# Nanobody edits against a Flavobacteriaceae amidase domain protein

The target is an N-acetylmuramoyl-L-alanine amidase domain-containing protein from Flavobacteriaceae.

Target sequence: MKEIDYLIIHSTDTSEAKDFGKDVIIKKHTQTKRNNGLGFNRPGFDYLIPFDGSLQVIINEDNPTQTDVWGISKGVESLTGIAKNIAYVGGRTLKEAWDKDTRTDAQKQALETIVKFYVLRFPNIVIMGFNEVPTKIAEDSPAFSVSDWLVSIGIPKKNIYKKPQEKV

Starting nanobody binder, numbered sequentially rather than by an antibody scheme: EVQLVESGGGVVQPGGSLRLSCAASGFELRLSTMYWYRQAAGIERELIAAIFTLGDTTYVDSVKGRFTISRDNSENTMYLQMNSLRAEDTGLYYCATRLRDSRGRVVKYWGQGTLVTVSS

The two are predicted to dock like this:
Amino acid sequence: MKEIDYLIIHSTDTSEAKDFGKDVIIKKHTQTKRNNGLGFNRPGFDYLIPFDGSLQVIINEDNPTQTDVWGISKGVESLTGIAKNIAYVGGRTLKEAWDKDTRTDAQKQALETIVKFYVLRFPNIVIMGFNEVPTKIAEDSPAFSVSDWLVSIGIPKKNIYKKPQEKV
Amino acid sequence: EVQLVESGGGVVQPGGSLRLSCAASGFELRLSTMYWYRQAAGIERELIAAIFTLGDTTYVDSVKGRFTISRDNSENTMYLQMNSLRAEDTGLYYCATRLRDSRGRVVKYWGQGTLVTVSS
């Protein structure tokens, strides 16, 4: 098994009122742009966590970043290596389309378990939120501070993404 | 270079319809949440509709059932279909999105707006 360099945490960037499973992600991500899908050549998430905290596996094997559907490997400060993308269902308020940490208690527990498993399995892994990835895509997902959350659950500092210092 | 260009505004009678377009360049519209705002005279810009990456939509109550936001990902263009127009719908209509700038900051980008006038 290849070394996994990053675990990137997303929301699905969808309403807190609407739960769904992996088939929705597979369909919407891989439908062509002509059919108003995202046109990805693979689903953008490896794992999905619906409201009940169950783990749905979308991609069961290591996925190198050669098919970078999120633009993670592009740009001057791009990430390189192998990344796994995990998403919880939600991330938006019901009516106003504002980003919100909508994680259920079950989703929080599932994310903590998976993160800790990955840190044990891959001691050099870096864990980050999609809102910390240096990309032009909107950073609303996952709608919470992943670095603060990782500290709160006891993840070692070496496994937490450190943003480069920003100069004005 | 990020640009948003609205078009399709005009003068229409109450009960009429218009379709607004928002042509995006410099980014992939399908990977961002896209918004329509409107601004009536003497009022701050207000959000009226949004379309999310997965295609789900949301609307404020005053336009729900009358306006439909949509997009064409192959044309990198968003639309607002406005039906059953009322005088209160008169205003300047803007499309918007949020993207990360070259310094890593989240910035809201706006078009120049397109004017919709509903008058008898």

All structures and binding outcomes here are computed predictions, not experimental measurements.

## R98Y

The binder's R98, in CDR3, forms salt bridges with target D99 and D140, although it lies near the like-charged target R92. Predicted binding is reduced by R98Y, and the starting design remains the running best. The tyrosine only grazes target A138, and the pose shifts. The salt bridges probably outweigh any repulsion from R92.

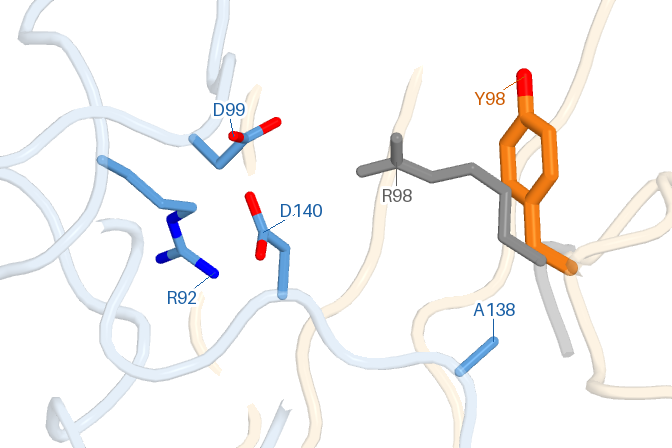
R98Y, with the old side chain in gray, the new one in orange and target R92, D99, A138 and D140 in blue. Throughout, dashed lines are the polar contacts of just the one model drawn; the text goes by what most predictions agree on, which may be fewer bonds.

## L99R

L99R replaces a CDR3 leucine that just reaches target K136. Predicted binding is improved, and the mutant becomes the running best. The arginine brushes target I137, A138 and E139. Its charge may suit the nearby glutamate, but such light contacts explain little.

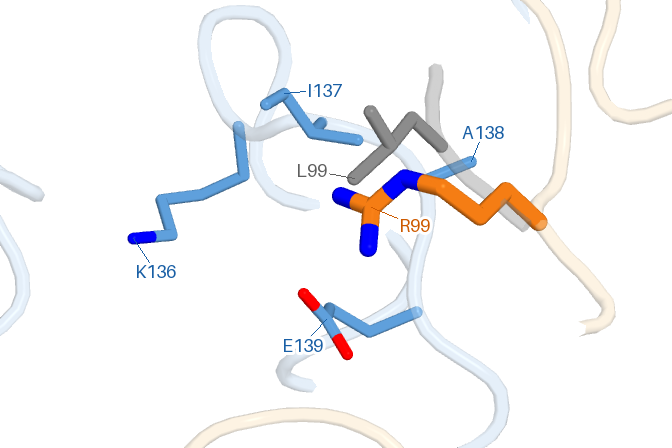
L99R beside target K136, I137, A138 and E139.

## T53R/T58N/R105Y

In CDR2, T53 lightly touches target T12 and D13, and T58 hydrogen-bonds to the target backbone at L94; R105 in CDR3 has no stable partner. Together, the edits reduce predicted binding.

R53 meets target W70 and forms a salt bridge with E139, N58 trades the backbone bond for contact with target A97, and Y105 skims target E166. Binder T33 also loses its bond to target R92. The lost hydrogen bonds may outweigh the gains, though no edit can be blamed individually.

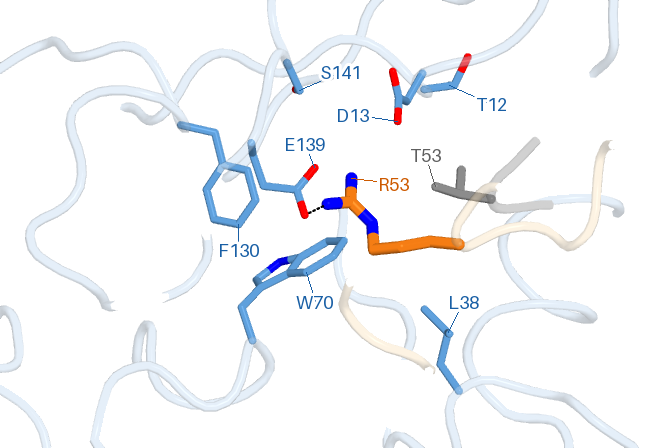
T53R among target residues including D13, W70 and E139.

## T33D/A50L

T33 in CDR1 lies against target R92 and hydrogen-bonds to it, while A50 in CDR2 hardly reaches target A97. This mutant shows reduced predicted binding.

D33 forms a salt bridge with R92, and L50 rests on target E96 and A97. However, the pose shifts, and binder R30, Y35 and T58 lose their earlier hydrogen bonds. The new contacts seem to come at the expense of the wider fit.

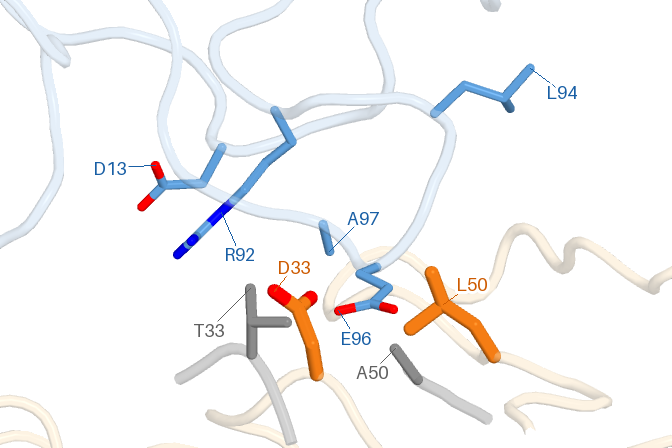
T33D/A50L with target R92, E96 and A97.

## R100L

R100L removes a CDR3 arginine that rests against target A138. Predicted binding is reduced. The leucine contacts both I137 and A138 on the target, but binder Y35 loses its bond to target R92. That loss, or the removal of positive charge near target E139 and D140, may be responsible.

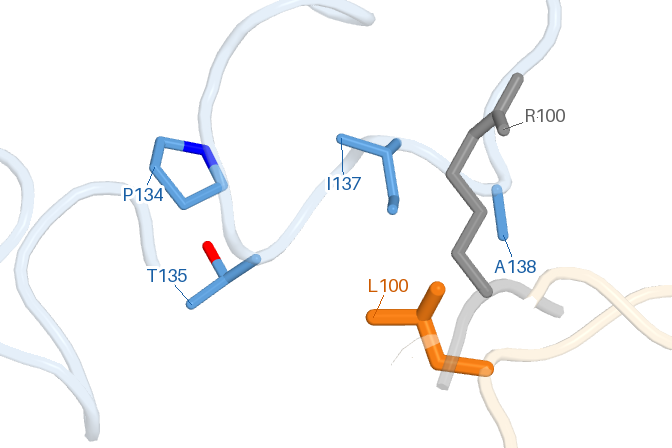
R100L near target I137 and A138, with the old binder laid onto the new pose.

## T53R/R99S/R103G

These binder positions make only glancing contacts with the target: T53 with T12 and D13, R99 with I137 through E139, and R103 with E166 and V168. The combination leaves predicted binding reduced.

R53 pairs with target E139, while S99 and G103 bond to the target backbone at K136 and K167, respectively. Giving up the favorable R99 could contribute, as could the broken bond between binder Y35 and target R92.

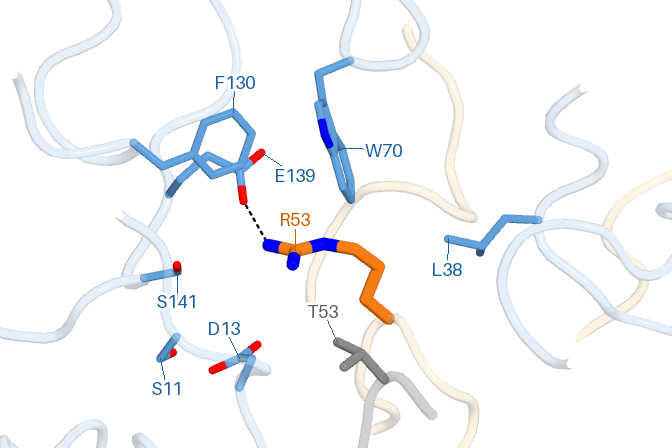
T53R with target D13, L38, W70 and E139.

## Y35W/S102L

Binder Y35 hydrogen-bonds to target R92 and the backbone of A97, whereas S102 in CDR3 makes no lasting contact. Predicted binding is greatly reduced.

W35 leans on A97 without those bonds, L102 remains unengaged, and binder R98 loses its salt bridge to target D99. A bulkier ring lacking the tyrosine hydroxyl is a plausible cause, although Y35W is not tested alone.

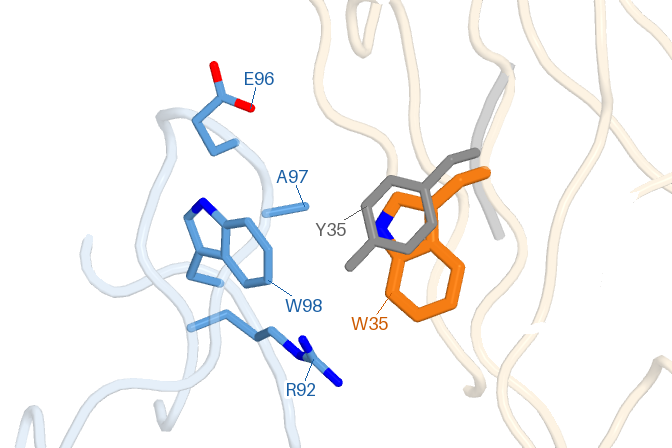
Y35W beside target R92, E96, A97 and W98.

## F52L

The ring of F52, in CDR2, sits against target R92 and A97. With leucine in its place, predicted binding is essentially unchanged, so the running best still carries only L99R. L52 keeps the R92 contact and exchanges A97 for target T14, suggesting that a smaller hydrophobic side chain suffices here.

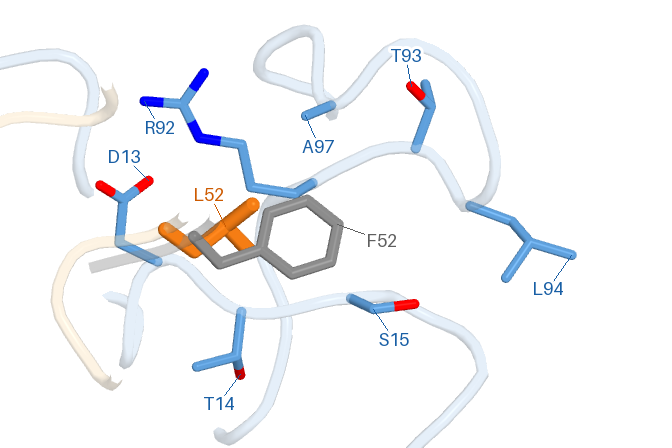
F52L with target T14, R92 and A97.

## R30P/T58D/G104P

R30 in CDR1 lies along target K33, despite their like charges, and against L38, whose backbone it hydrogen-bonds. Binder T58 bonds to the backbone of target L94, and G104 in CDR3 has no regular partner. A large reduction in predicted binding follows these edits.

P30 still touches L38 but loses the bond, D58 merely grazes target K95, and P104 stays free. Framework R71 and N73 also lose backbone bonds to target N36. This widespread loss of hydrogen bonding probably underlies the result.

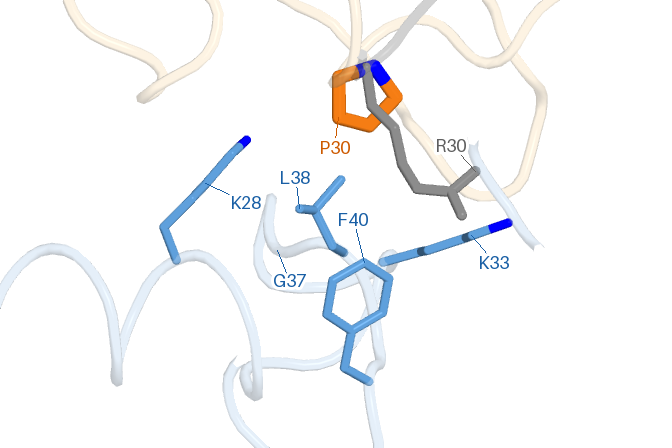
R30P near target K33, L38 and F40.

## F52L/R100L

Binder F52 contacts target R92 and A97, and binder R100 contacts target A138. When both become leucine, predicted binding is sharply reduced. The mutant cannot be placed reliably on the target, so contacts offer no explanation. The single mutants suggest that F52L, tolerated alone, compounds the cost of R100L.

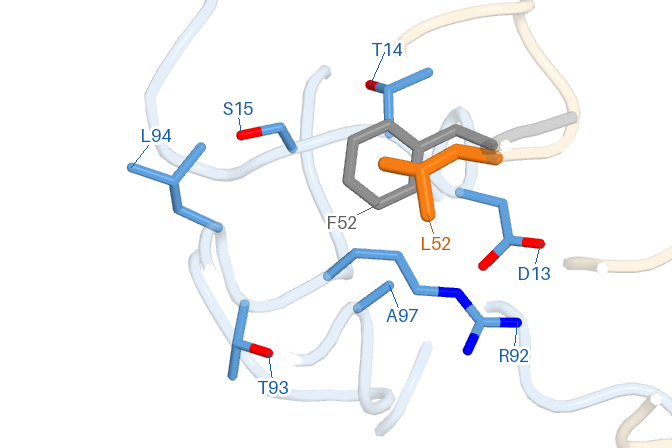
F52L near target T14, R92 and A97, with the mutant laid onto the earlier design's pose.

## F52L/T53R

These CDR2 neighbors touch different patches of the target: F52 meets R92 and A97, while T53 brushes T12 and D13. The pair improves predicted binding and joins L99R in the running best.

L52 lies against target T14 and R92, while R53 contacts target L38 and W70 and forms a salt bridge with D13. Since F52L alone is neutral, T53R supplies the gain in this background. The smaller leucine may let R53 pair with D13 rather than E139, its partner in the mutants retaining F52, although those carry other edits too.

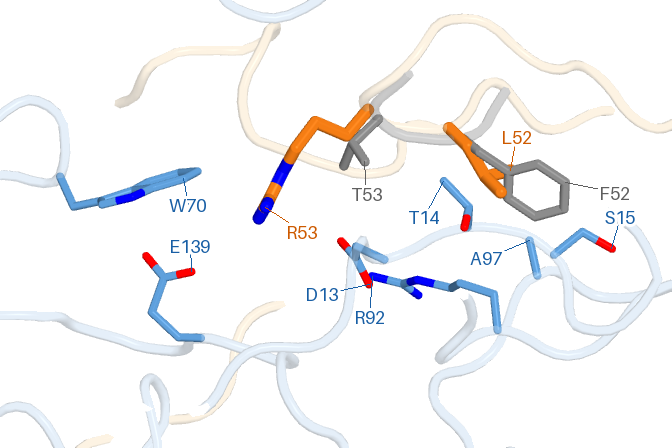
F52L/T53R with target D13, T14, W70 and R92.

## T58N/D101S/K108S

Binder T58 now bonds to the backbone of target K95. In CDR3, D101 has no persistent contact and K108 rests on target W98. Predicted binding is about the same, and the edits are not kept.

N58 bonds to the target backbone at L94 and K95 and lies against K95, while neither serine engages the target. Small gains and losses may cancel.

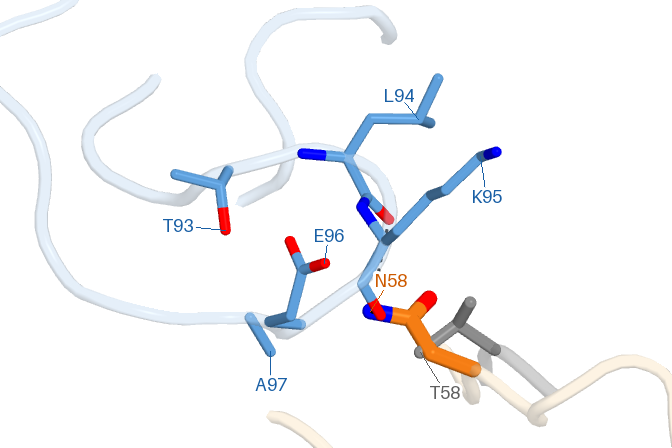
T58N beside the target loop from T93 to A97.

## T58N

Alone, T58N replaces the CDR2 threonine bonded to the backbone of target K95. Predicted binding is reduced.

N58 bonds to the target backbone at L94 and K95 and touches A97, but binder L47 and R99 lose contact with target E96 and A138, respectively. Threonine may seat this loop better, with D101S/K108S somehow offsetting the cost of asparagine in the preceding mutant.

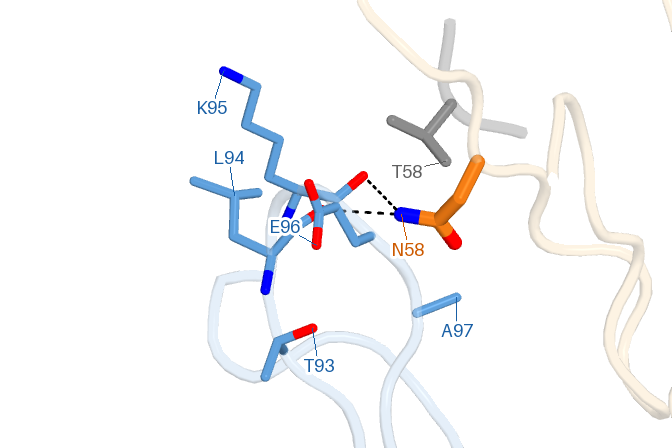
T58N with target L94, K95, E96 and A97.

## L31F/S32Y/V106S

L31 in CDR1 nestles against target L38 and F40, while its neighbor S32 and CDR3's V106 lack stable contacts. Predicted binding is improved, making this mutant the running best.

F31 spans target F40 and I137, Y32 covers target I137 and A138 and bonds to the backbone of K136, and S106 skims target D140. The aromatic rings plausibly bury more nonpolar surface, though the edits' contributions cannot be separated.

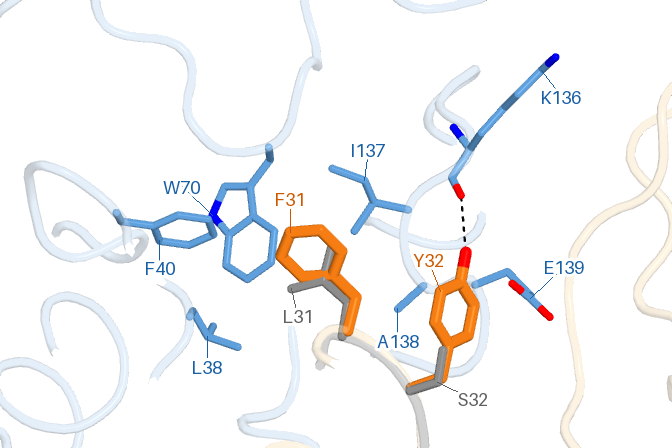
L31F/S32Y with target F40, K136, I137 and A138.

## T58N/R105Y/V107F

Here binder T58 bonds to the target backbone at L94 and K95, while R105 and V107 in CDR3 have no consistent partners. The edits reduce predicted binding and are dropped.

N58 keeps the L94 bond, loses that to K95 and touches target A97; neither new ring engages the target. Binder Y32 also loses its bond to target K136, and F31 leaves target I137. The result fits the cost of T58N alone, but the CDR3 edits may contribute.

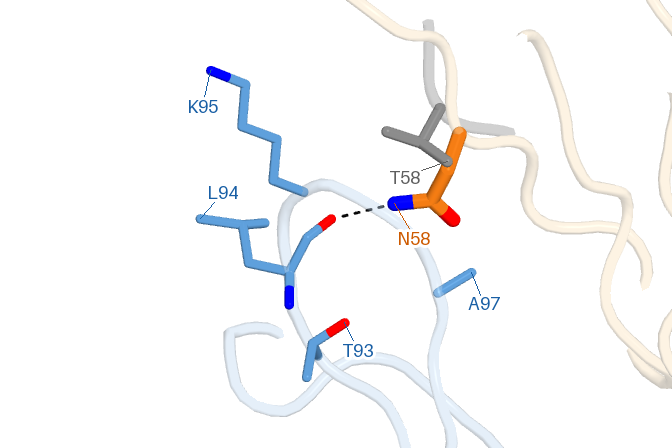
T58N near target T93, L94, K95 and A97.

## The final design and what the target favors

The best design overall carries L31F/S32Y/F52L/T53R/L99R/V106S. Its predicted binding is greatly improved over the start, and its interface is modelled with confidence.

Final sequence: EVQLVESGGGVVQPGGSLRLSCAASGFELRFYTMYWYRQAAGIERELIAAILRLGDTTYVDSVKGRFTISRDNSENTMYLQMNSLRAEDTGLYYCATRRRDSRGRSVKYWGQGTLVTVSS

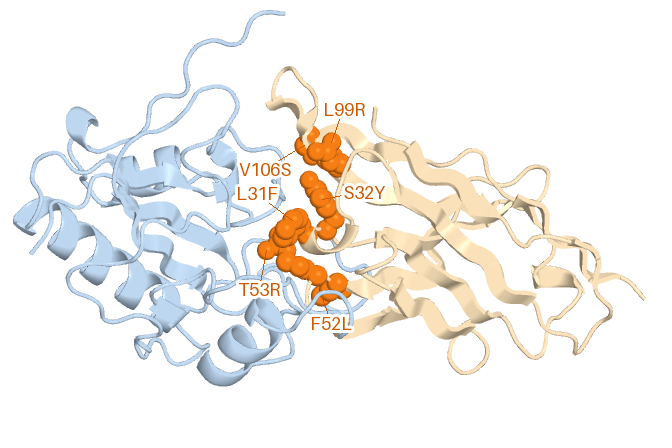
The final complex, with the target in pale blue, the binder in pale orange and side chains that differ from the start as orange spheres.

In CDR1, the predictions favor aromatic residues at 31 and 32, introduced together with V106S, facing target F40, I137 and A138. They also favor keeping the hydroxyls of T33 and Y35 at target R92, and R30 at the backbone of target L38. In CDR2, they favor leucine at 52 beside an arginine at 53 that reaches target D13, and threonine at 58 against the target backbone. In CDR3, arginines at 98, 99 and 100 are preferred, near the target's acidic D99, E139 and D140.

Unedited binder residues also carry the modelled interface: E28 and D56 pair with target K33 and K18, respectively, L54 meets target T14 and K28, and framework R71 and N73 hold target N36.

The predictions argue against replacing the arginines at 98 to 100, placing asparagine at 58, or combining edits that disturb the hydrogen bonds of R30, T33 and Y35. A new salt bridge or hydrophobic contact often fails to improve predicted binding when established bonds are lost elsewhere.